The target is a TIGR00270 family protein from Nitrososphaerota.

Target sequence: MTSCEICGAPIKDYGERVIVEGNLLTVCRTCSKRGKPSNERQNNQKRVSAGPKKIVLPNKITLNDSTILINNFSEVIRKSRMKQGLTHEQLGNLIKERASLLRKIESGSLKPDEKLTKKLERYFRINLYTEVDSGE

Starting minibinder sequence: SYSREQYIFFLGQYIERAERAWREIGGDENDPHDRYFLRNIRRARRRAERMSRRELRRSIRRFRRALRFYREVAARQAAAANQ

The predicted pose of the binder on its target:
Amino acid sequence: MTSCEICGAPIKDYGERVIVEGNLLTVCRTCSKRGKPSNERQNNQKRVSAGPKKIVLPNKITLNDSTILINNFSEVIRKSRMKQGLTHEQLGNLIKERASLLRKIESGSLKPDEKLTKKLERYFRINLYTEVDSGE
Amino acid sequence: SYSREQYIFFLGQYIERAERAWREIGGDENDPHDRYFLRNIRRARRRAERMSRRELRRSIRRFRRALRFYREVAARQAAAANQ
Repeated sequence: MTSCEICGAPIKDYGERVIVEGNLLTVCRTCSKRGKPSNERQNNQKRVSAGPKKIVLPNKITLNDSTILINNFSEVIRKSRMKQGLTHEQLGNLIKERASLLRKIESGSLKPDEKLTKKLERYFRINLYTEVDSGE
Repeated sequence: SYSREQYIFFLGQYIERAERAWREIGGDENDPHDRYFLRNIRRARRRAERMSRRELRRSIRRFRRALRFYREVAARQAAAANQ
């Protein structure tokens, strides 16, 4: 009697075993089925070529799942901008982002997405990501 | 290591990422199996301020695993849709 390690659903039987990023997980049948395309079972040869580019959004996959935004990102960004003497408008023009978005980031009311975070890291030469399970 | 407050902030990020990935694969609040995942999210958010650092790290690992799994599902669904 265990719970699915993905969705938390109760597992009546021994469940299904899947490997995610090298870890063996016990999952429910629904999650196991989701891990395989519905029209793909065994000796499949459906991988004719790379899928359409629109479905593979590279900027959504570039961030390592072990790295995460630091909790004081707003303070670090604000101090970096002020050290260069820039207004939000000036910074926005330099990195091609709206000043209103930058103000929300610096207030802490909005977290920057991966693309904006990398722009800020590159522009200011700062680190805005950290690792949670870096092996201590 | 990190403080509890830092772990709470990290947990929130993994929950958001995992929920987004779940929605991208067609997560449906009316699907009985999908409601379990939403329940996990709600419970983690409700309990985060009361969790120890050890409990927070464990919760982070669970949502990170879910995030990776749902991203893999999304990639496979995208490949199948191109047939």

Every structure and binding outcome here is a computed prediction, and none has been measured.

Binder F10, in helix 1, rests against target I68, T130 and V132. Is the F10W variant worth synthesizing if the goal is tighter binding?

Prediction: No, it is expected to bind worse, so the starting design remains the parent sequence. W10 reaches the same target residues, but binder Y2 loses its hydrogen bonds to target T130 and the E131 backbone. The larger ring may crowd the neighboring tyrosine.

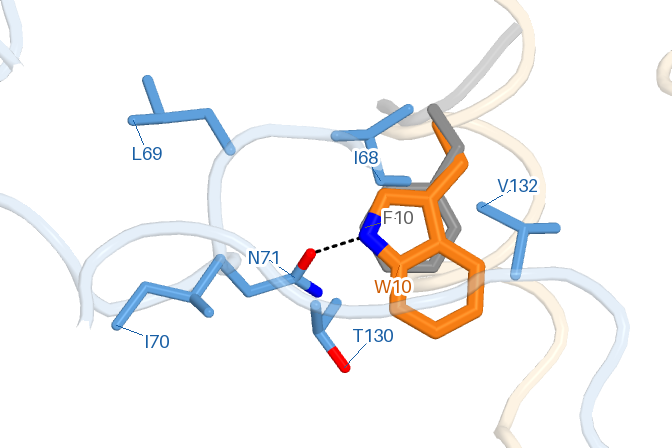
F10W is shown with the old side chain in gray, the new one in orange and target residues, including I68, T130 and V132, in blue. Each close-up shows one of several predicted models, with close polar atoms joined by dashes; a bond that most other predictions lack is treated as absent in the text.

Q83 ends the binder chain and has no stable contact with the target. If the binder carried Q83N, would its binding get stronger?

Prediction: No, computed binding stays about the same, and the parent sequence is kept. N83 also finds no lasting partner, so shortening this amide probably matters little.

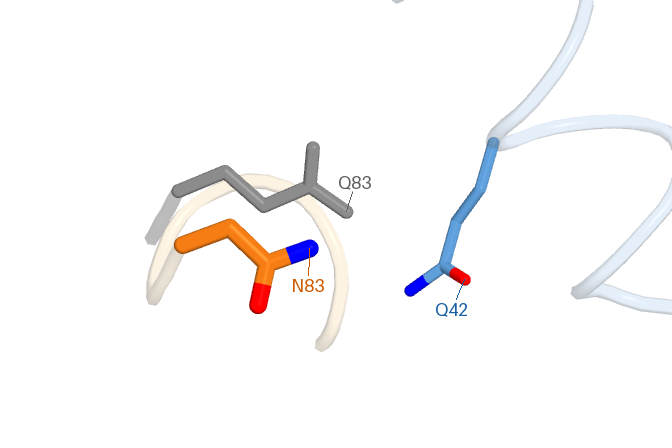
Q83N appears with target Q42, with the old binder laid onto the new pose.

Binder G12 in helix 1 makes no regular target contact, while Y70 in helix 3 lies against target I6. Consider G12E with Y70F: does the pair raise, lower or preserve binding?

Prediction: It raises modelled binding, and both substitutions enter the parent sequence. E12 grazes target K111, and F70 stays against target I6. Binder Y14 replaces F10 against target V132, and binder R57 gains a salt bridge to target E136 as binder R71 loses one to target D65. An acid near lysine or a less polar ring beside isoleucine could help, but this round cannot separate them.

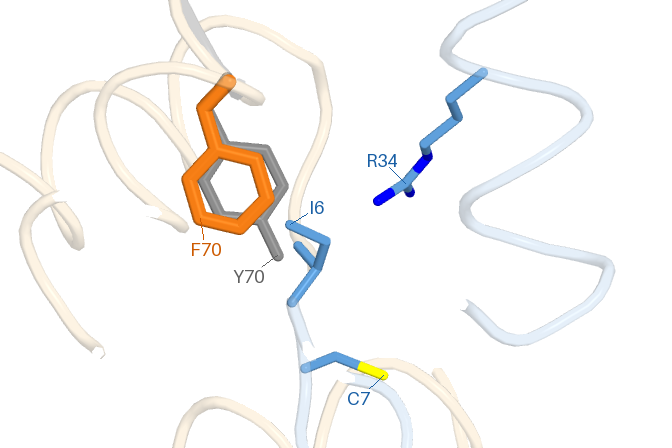
Y70F is shown with target I6, C7 and R34.

Binder Y2, in the N-terminal loop, sits against target T130 and V132 and hydrogen-bonds to T130 and the E131 backbone. How would binding shift if the binder took on Y2E?

Prediction: It is expected to weaken greatly, so the parent sequence stands. E2 holds no steady contact, and the bridge from binder R57 to target E136 also goes. Glutamate probably cannot replace a residue that offers both a broad ring and a hydrogen-bond donor.

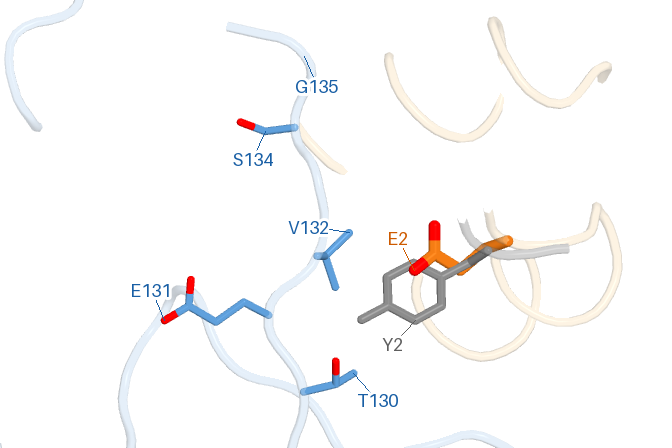
Y2E is shown near target T130, E131 and V132.

In binder helix 3, R57 forms a salt bridge with target E136, and L67 brushes target D65. Is a variant with R57E and L67I worth making for tighter binding?

Prediction: No, it is predicted to bind worse, and neither substitution is kept. Neither new residue engages the target, and binder F37 loses its backbone hydrogen bond to target C7. Reversing the charge opposite a glutamate is a plausible cause, though L67I may contribute.

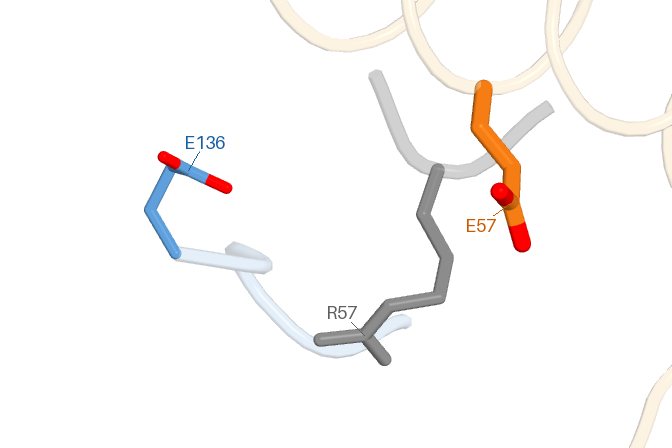
R57E is shown with target E136.

Binder A66, in helix 3, only just reaches target I6. If the binder carried A66P, would its binding get stronger?

Prediction: Yes, computed binding strengthens, and A66P joins the parent sequence. P66 now sits against target I6. Binder H33 gains contact with target C7 and binder I60 with target V132, while binder F69 trades target C31 for R34. Proline often disrupts helices, but here its compact nonpolar ring seems to fit the isoleucine, and it may also adjust the helix favorably.

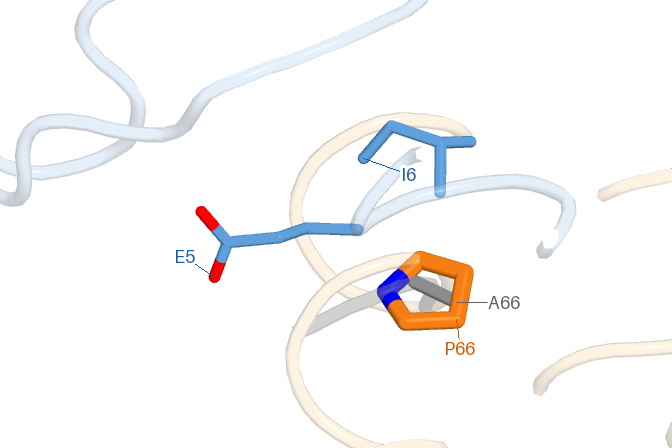
A66P is shown beside target E5 and I6.

Binder E24 in helix 1 forms a salt bridge with target K60, and E72 in helix 3 skims target I19 and V20. Consider E24W with E72F: is binding raised, lowered or preserved?

Prediction: Modelled binding is sharply lowered, and the parent sequence is unchanged. W24 lies against target V56 and P58 and hydrogen-bonds to the V56 backbone, while F72 meets target V20. However, binder R65 loses contact with target L25, and binder R68 no longer lies along target E21. The bulky rings may unsettle their neighbors, though the contacts do not fully explain so large a drop.

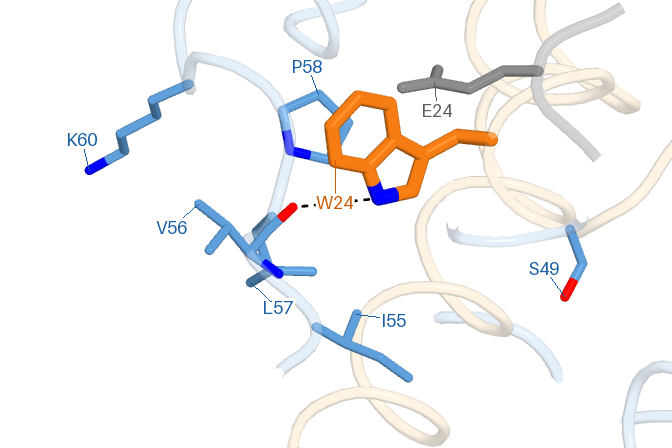
E24W is shown near target V56, P58 and K60.

Binder F10 now touches target I68 and T130. How would binding shift with F10I?

Prediction: It is expected to weaken greatly, so F10 stays. I10 reaches only target I68. Binder Y2 leaves target T130 for D133, and binder F9 loses target I70. Since tryptophan also fares worse, this site seems to suit the size and flat shape of phenylalanine, perhaps because it keeps Y2 in place.

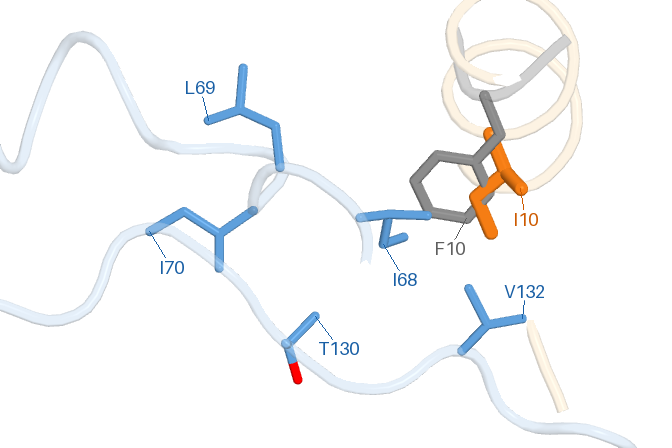
F10I is shown among target I68, I70, T130 and V132.

Binder R17 in helix 1 hydrogen-bonds to the backbone of target T67, and V73 in helix 3 lightly contacts target R34 and G35. Is a variant with R17Y and V73H worth synthesizing for tighter binding?

Prediction: No, its predicted binding is far worse, and it is set aside. Y17 keeps the hydrogen bond and adds contact with target I68, while H73 only grazes target G35. Binder Y2 no longer rests on target T130 and V132, and binder Q13 loses target K111. These losses may outweigh the gains, but neither substitution can be blamed alone.

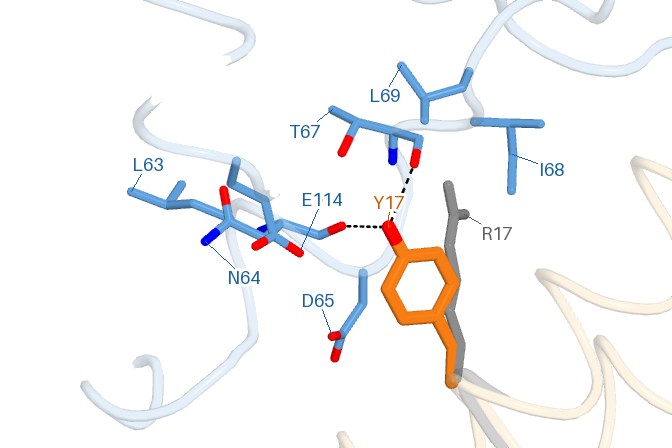
R17Y is shown near target D65, T67 and I68.

In binder helix 3, R64 forms salt bridges with target D65 and D133, hydrogen-bonds to the D65 backbone and touches target S66. Binder R76 bonds to the backbone of target G35 and lies against target P37. If the binder carried R64K and R76A, would binding get stronger?

Prediction: No, computed binding weakens greatly, and both arginines stay. K64 hydrogen-bonds to target S134 and the V132 backbone but bridges neither aspartate, and A76 has no lasting contact. Lysine keeps the charge yet probably cannot span two acids as arginine's forked tip does. Either loss could drive the result.

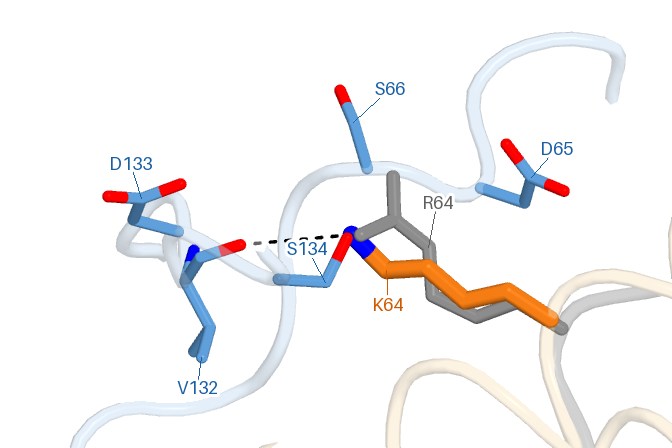
R64K is shown with target D65, S66, V132, D133 and S134.

Binder R17 bonds to the backbone of target T67, while R65 in helix 3 forms a salt bridge with target E5 and touches target L25. Consider R17S with R65Y: does the pair raise, lower or preserve binding?

Prediction: It lowers predicted binding steeply and is not carried forward. S17 scarcely reaches target T67. Y65 spreads over target V20, E21, N23 and L25 and hydrogen-bonds to N23, but the salt bridge is gone. The binder shifts, and its Y2 loses the hydrogen bonds to target T130 and E131. The new local contacts apparently do not repay the wider disturbance.

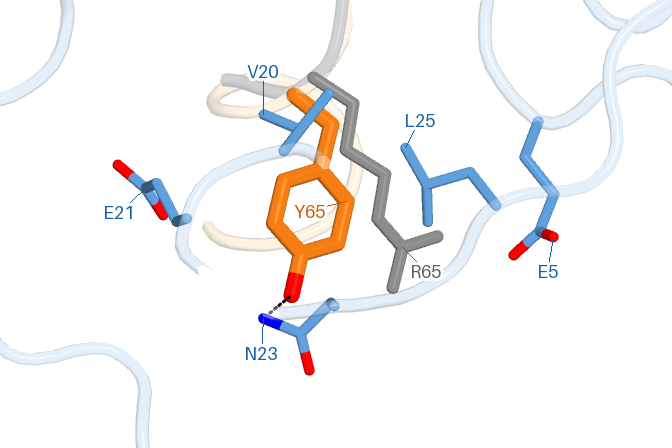
R65Y is shown with target E5, V20, E21, N23 and L25.

Binder Y14, in helix 1, nestles against target D65, I68 and V132 and hydrogen-bonds to the D65 backbone. How would binding shift if the binder took on Y14I?

Prediction: Modelled binding becomes far weaker, so Y14 is retained. I14 touches only target I68, and binder R64 no longer lies against target D65. Isoleucine lacks both the reach and the hydroxyl of tyrosine, which likely explains the drop.

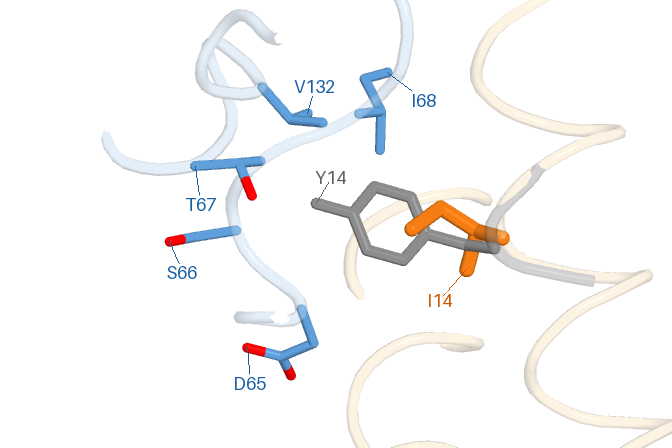
Y14I is shown near target D65, I68 and V132.

Binder E24 pairs with target K60 in a salt bridge. Is the E24Q variant worth making for tighter binding?

Prediction: Probably not, as computed binding looks about the same, and the parent sequence is kept. Q24 has no steady partner, and binder R71 loses contact with target T62. The bridge seems to contribute little, so its loss alone is unlikely to explain the round with E24W and E72F.

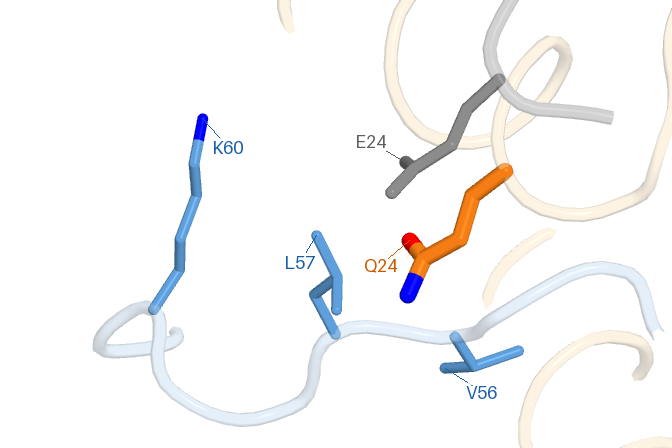
E24Q is shown with target V56, L57 and K60.

In binder helix 3, L67 brushes target D65, and R68 lies against target E21 and D65, forming salt bridges with both. If the binder carried L67H and R68Y, would binding get stronger?

Prediction: No, it is expected to weaken greatly, and the parent sequence stands. The variant cannot be placed reliably on the target, so its contacts are unknown. Removing a positive charge between two acids is a plausible cause, though L67H may also matter.

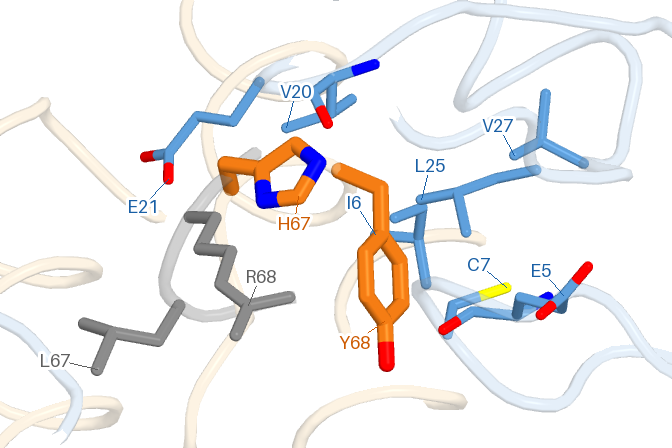
R68Y and L67H are shown near target V20, E21 and L25, with the variant laid onto the earlier design's pose.

Binder E16 in helix 1 forms a salt bridge with target K111, and N82 at the end of helix 3 touches target V56. Consider E16K with N82S: is binding raised, lowered or preserved?

Prediction: Computed binding is much lower, and neither substitution is kept. The modelled arrangement is too uncertain to reveal new contacts. Repulsion between binder K16 and target K111 is a reasonable guess, but the effect of N82S is not tested separately.

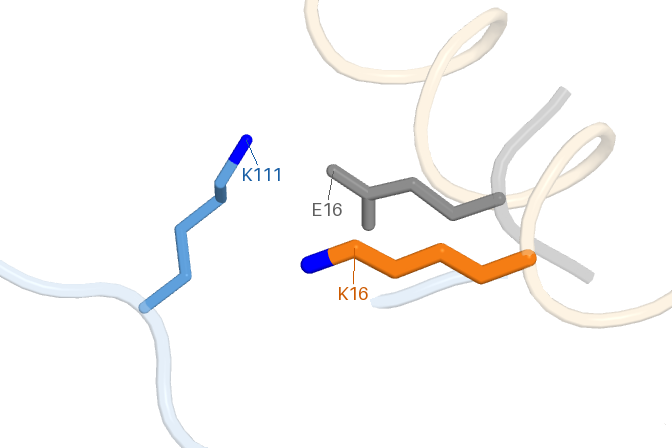
E16K is shown with target K111.

Binder P66 sits against target I6. How would binding shift with P66R?

Prediction: It is expected to weaken sharply, so P66 stays. R66 still touches target I6 and adds hydrogen bonds to the backbones of target E5 and I6. However, binder R64 loses its salt bridge to target D65, and binder R65 its bridge to target E5. Alanine may be too small for this site and arginine long enough to disturb its neighbors, with proline fitting between them.

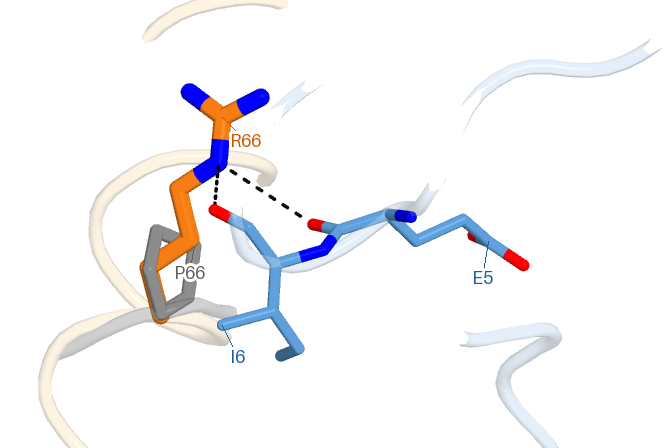
P66R is shown beside target E5 and I6.

The best design overall carries G12E, A66P and Y70F. It is predicted to bind far better than the starting design, and its interface is modelled with confidence.

Final sequence: SYSREQYIFFLEQYIERAERAWREIGGDENDPHDRYFLRNIRRARRRAERMSRRELRRSIRRFRRPLRFFREVAARQAAAANQ

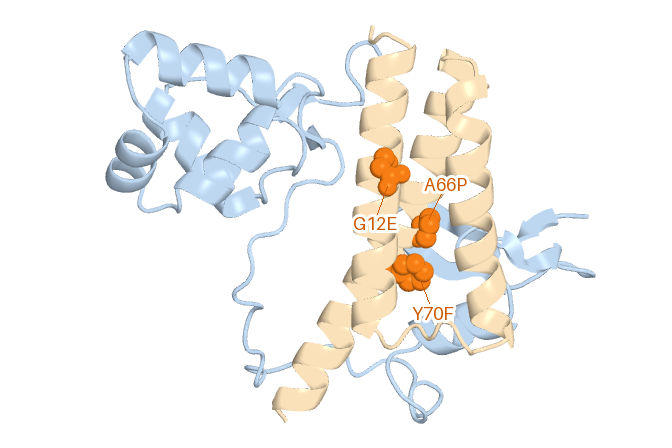
The whole final complex is shown with the target in pale blue, the binder in pale orange and the side chains that differ from the start as orange spheres.

The predictions favor a binder that brings aromatic side chains to the target patch around I68, T130 and V132. Binder positions 2 and 14 suit tyrosine, which supplies both a ring and hydrogen bonds, and position 10 suits phenylalanine over tryptophan or isoleucine. Binder F9 and Q13 extend this surface, and H33, Y36, F37 and N40 in helix 2 gather around target C7, though none of these is varied. Against target I6, the predictions favor a compact proline at binder position 66. Binder F70 lies there too, but shares its credit with G12E.

The predictions also favor complementary charges: arginines at binder positions 64, 65 and 68 facing target E5, E21, D65 and D133, and glutamate at position 16 facing target K111. That evidence, like the case for binder R57 and R76, comes from paired substitutions and is less certain. Binder positions 24 and 83 tolerate conservative changes. The changes to avoid are reversing or removing the charges at those key positions, replacing the tyrosines with smaller side chains, and adding bulk that gains local contacts while dislodging Y2 or the arginines of helix 3.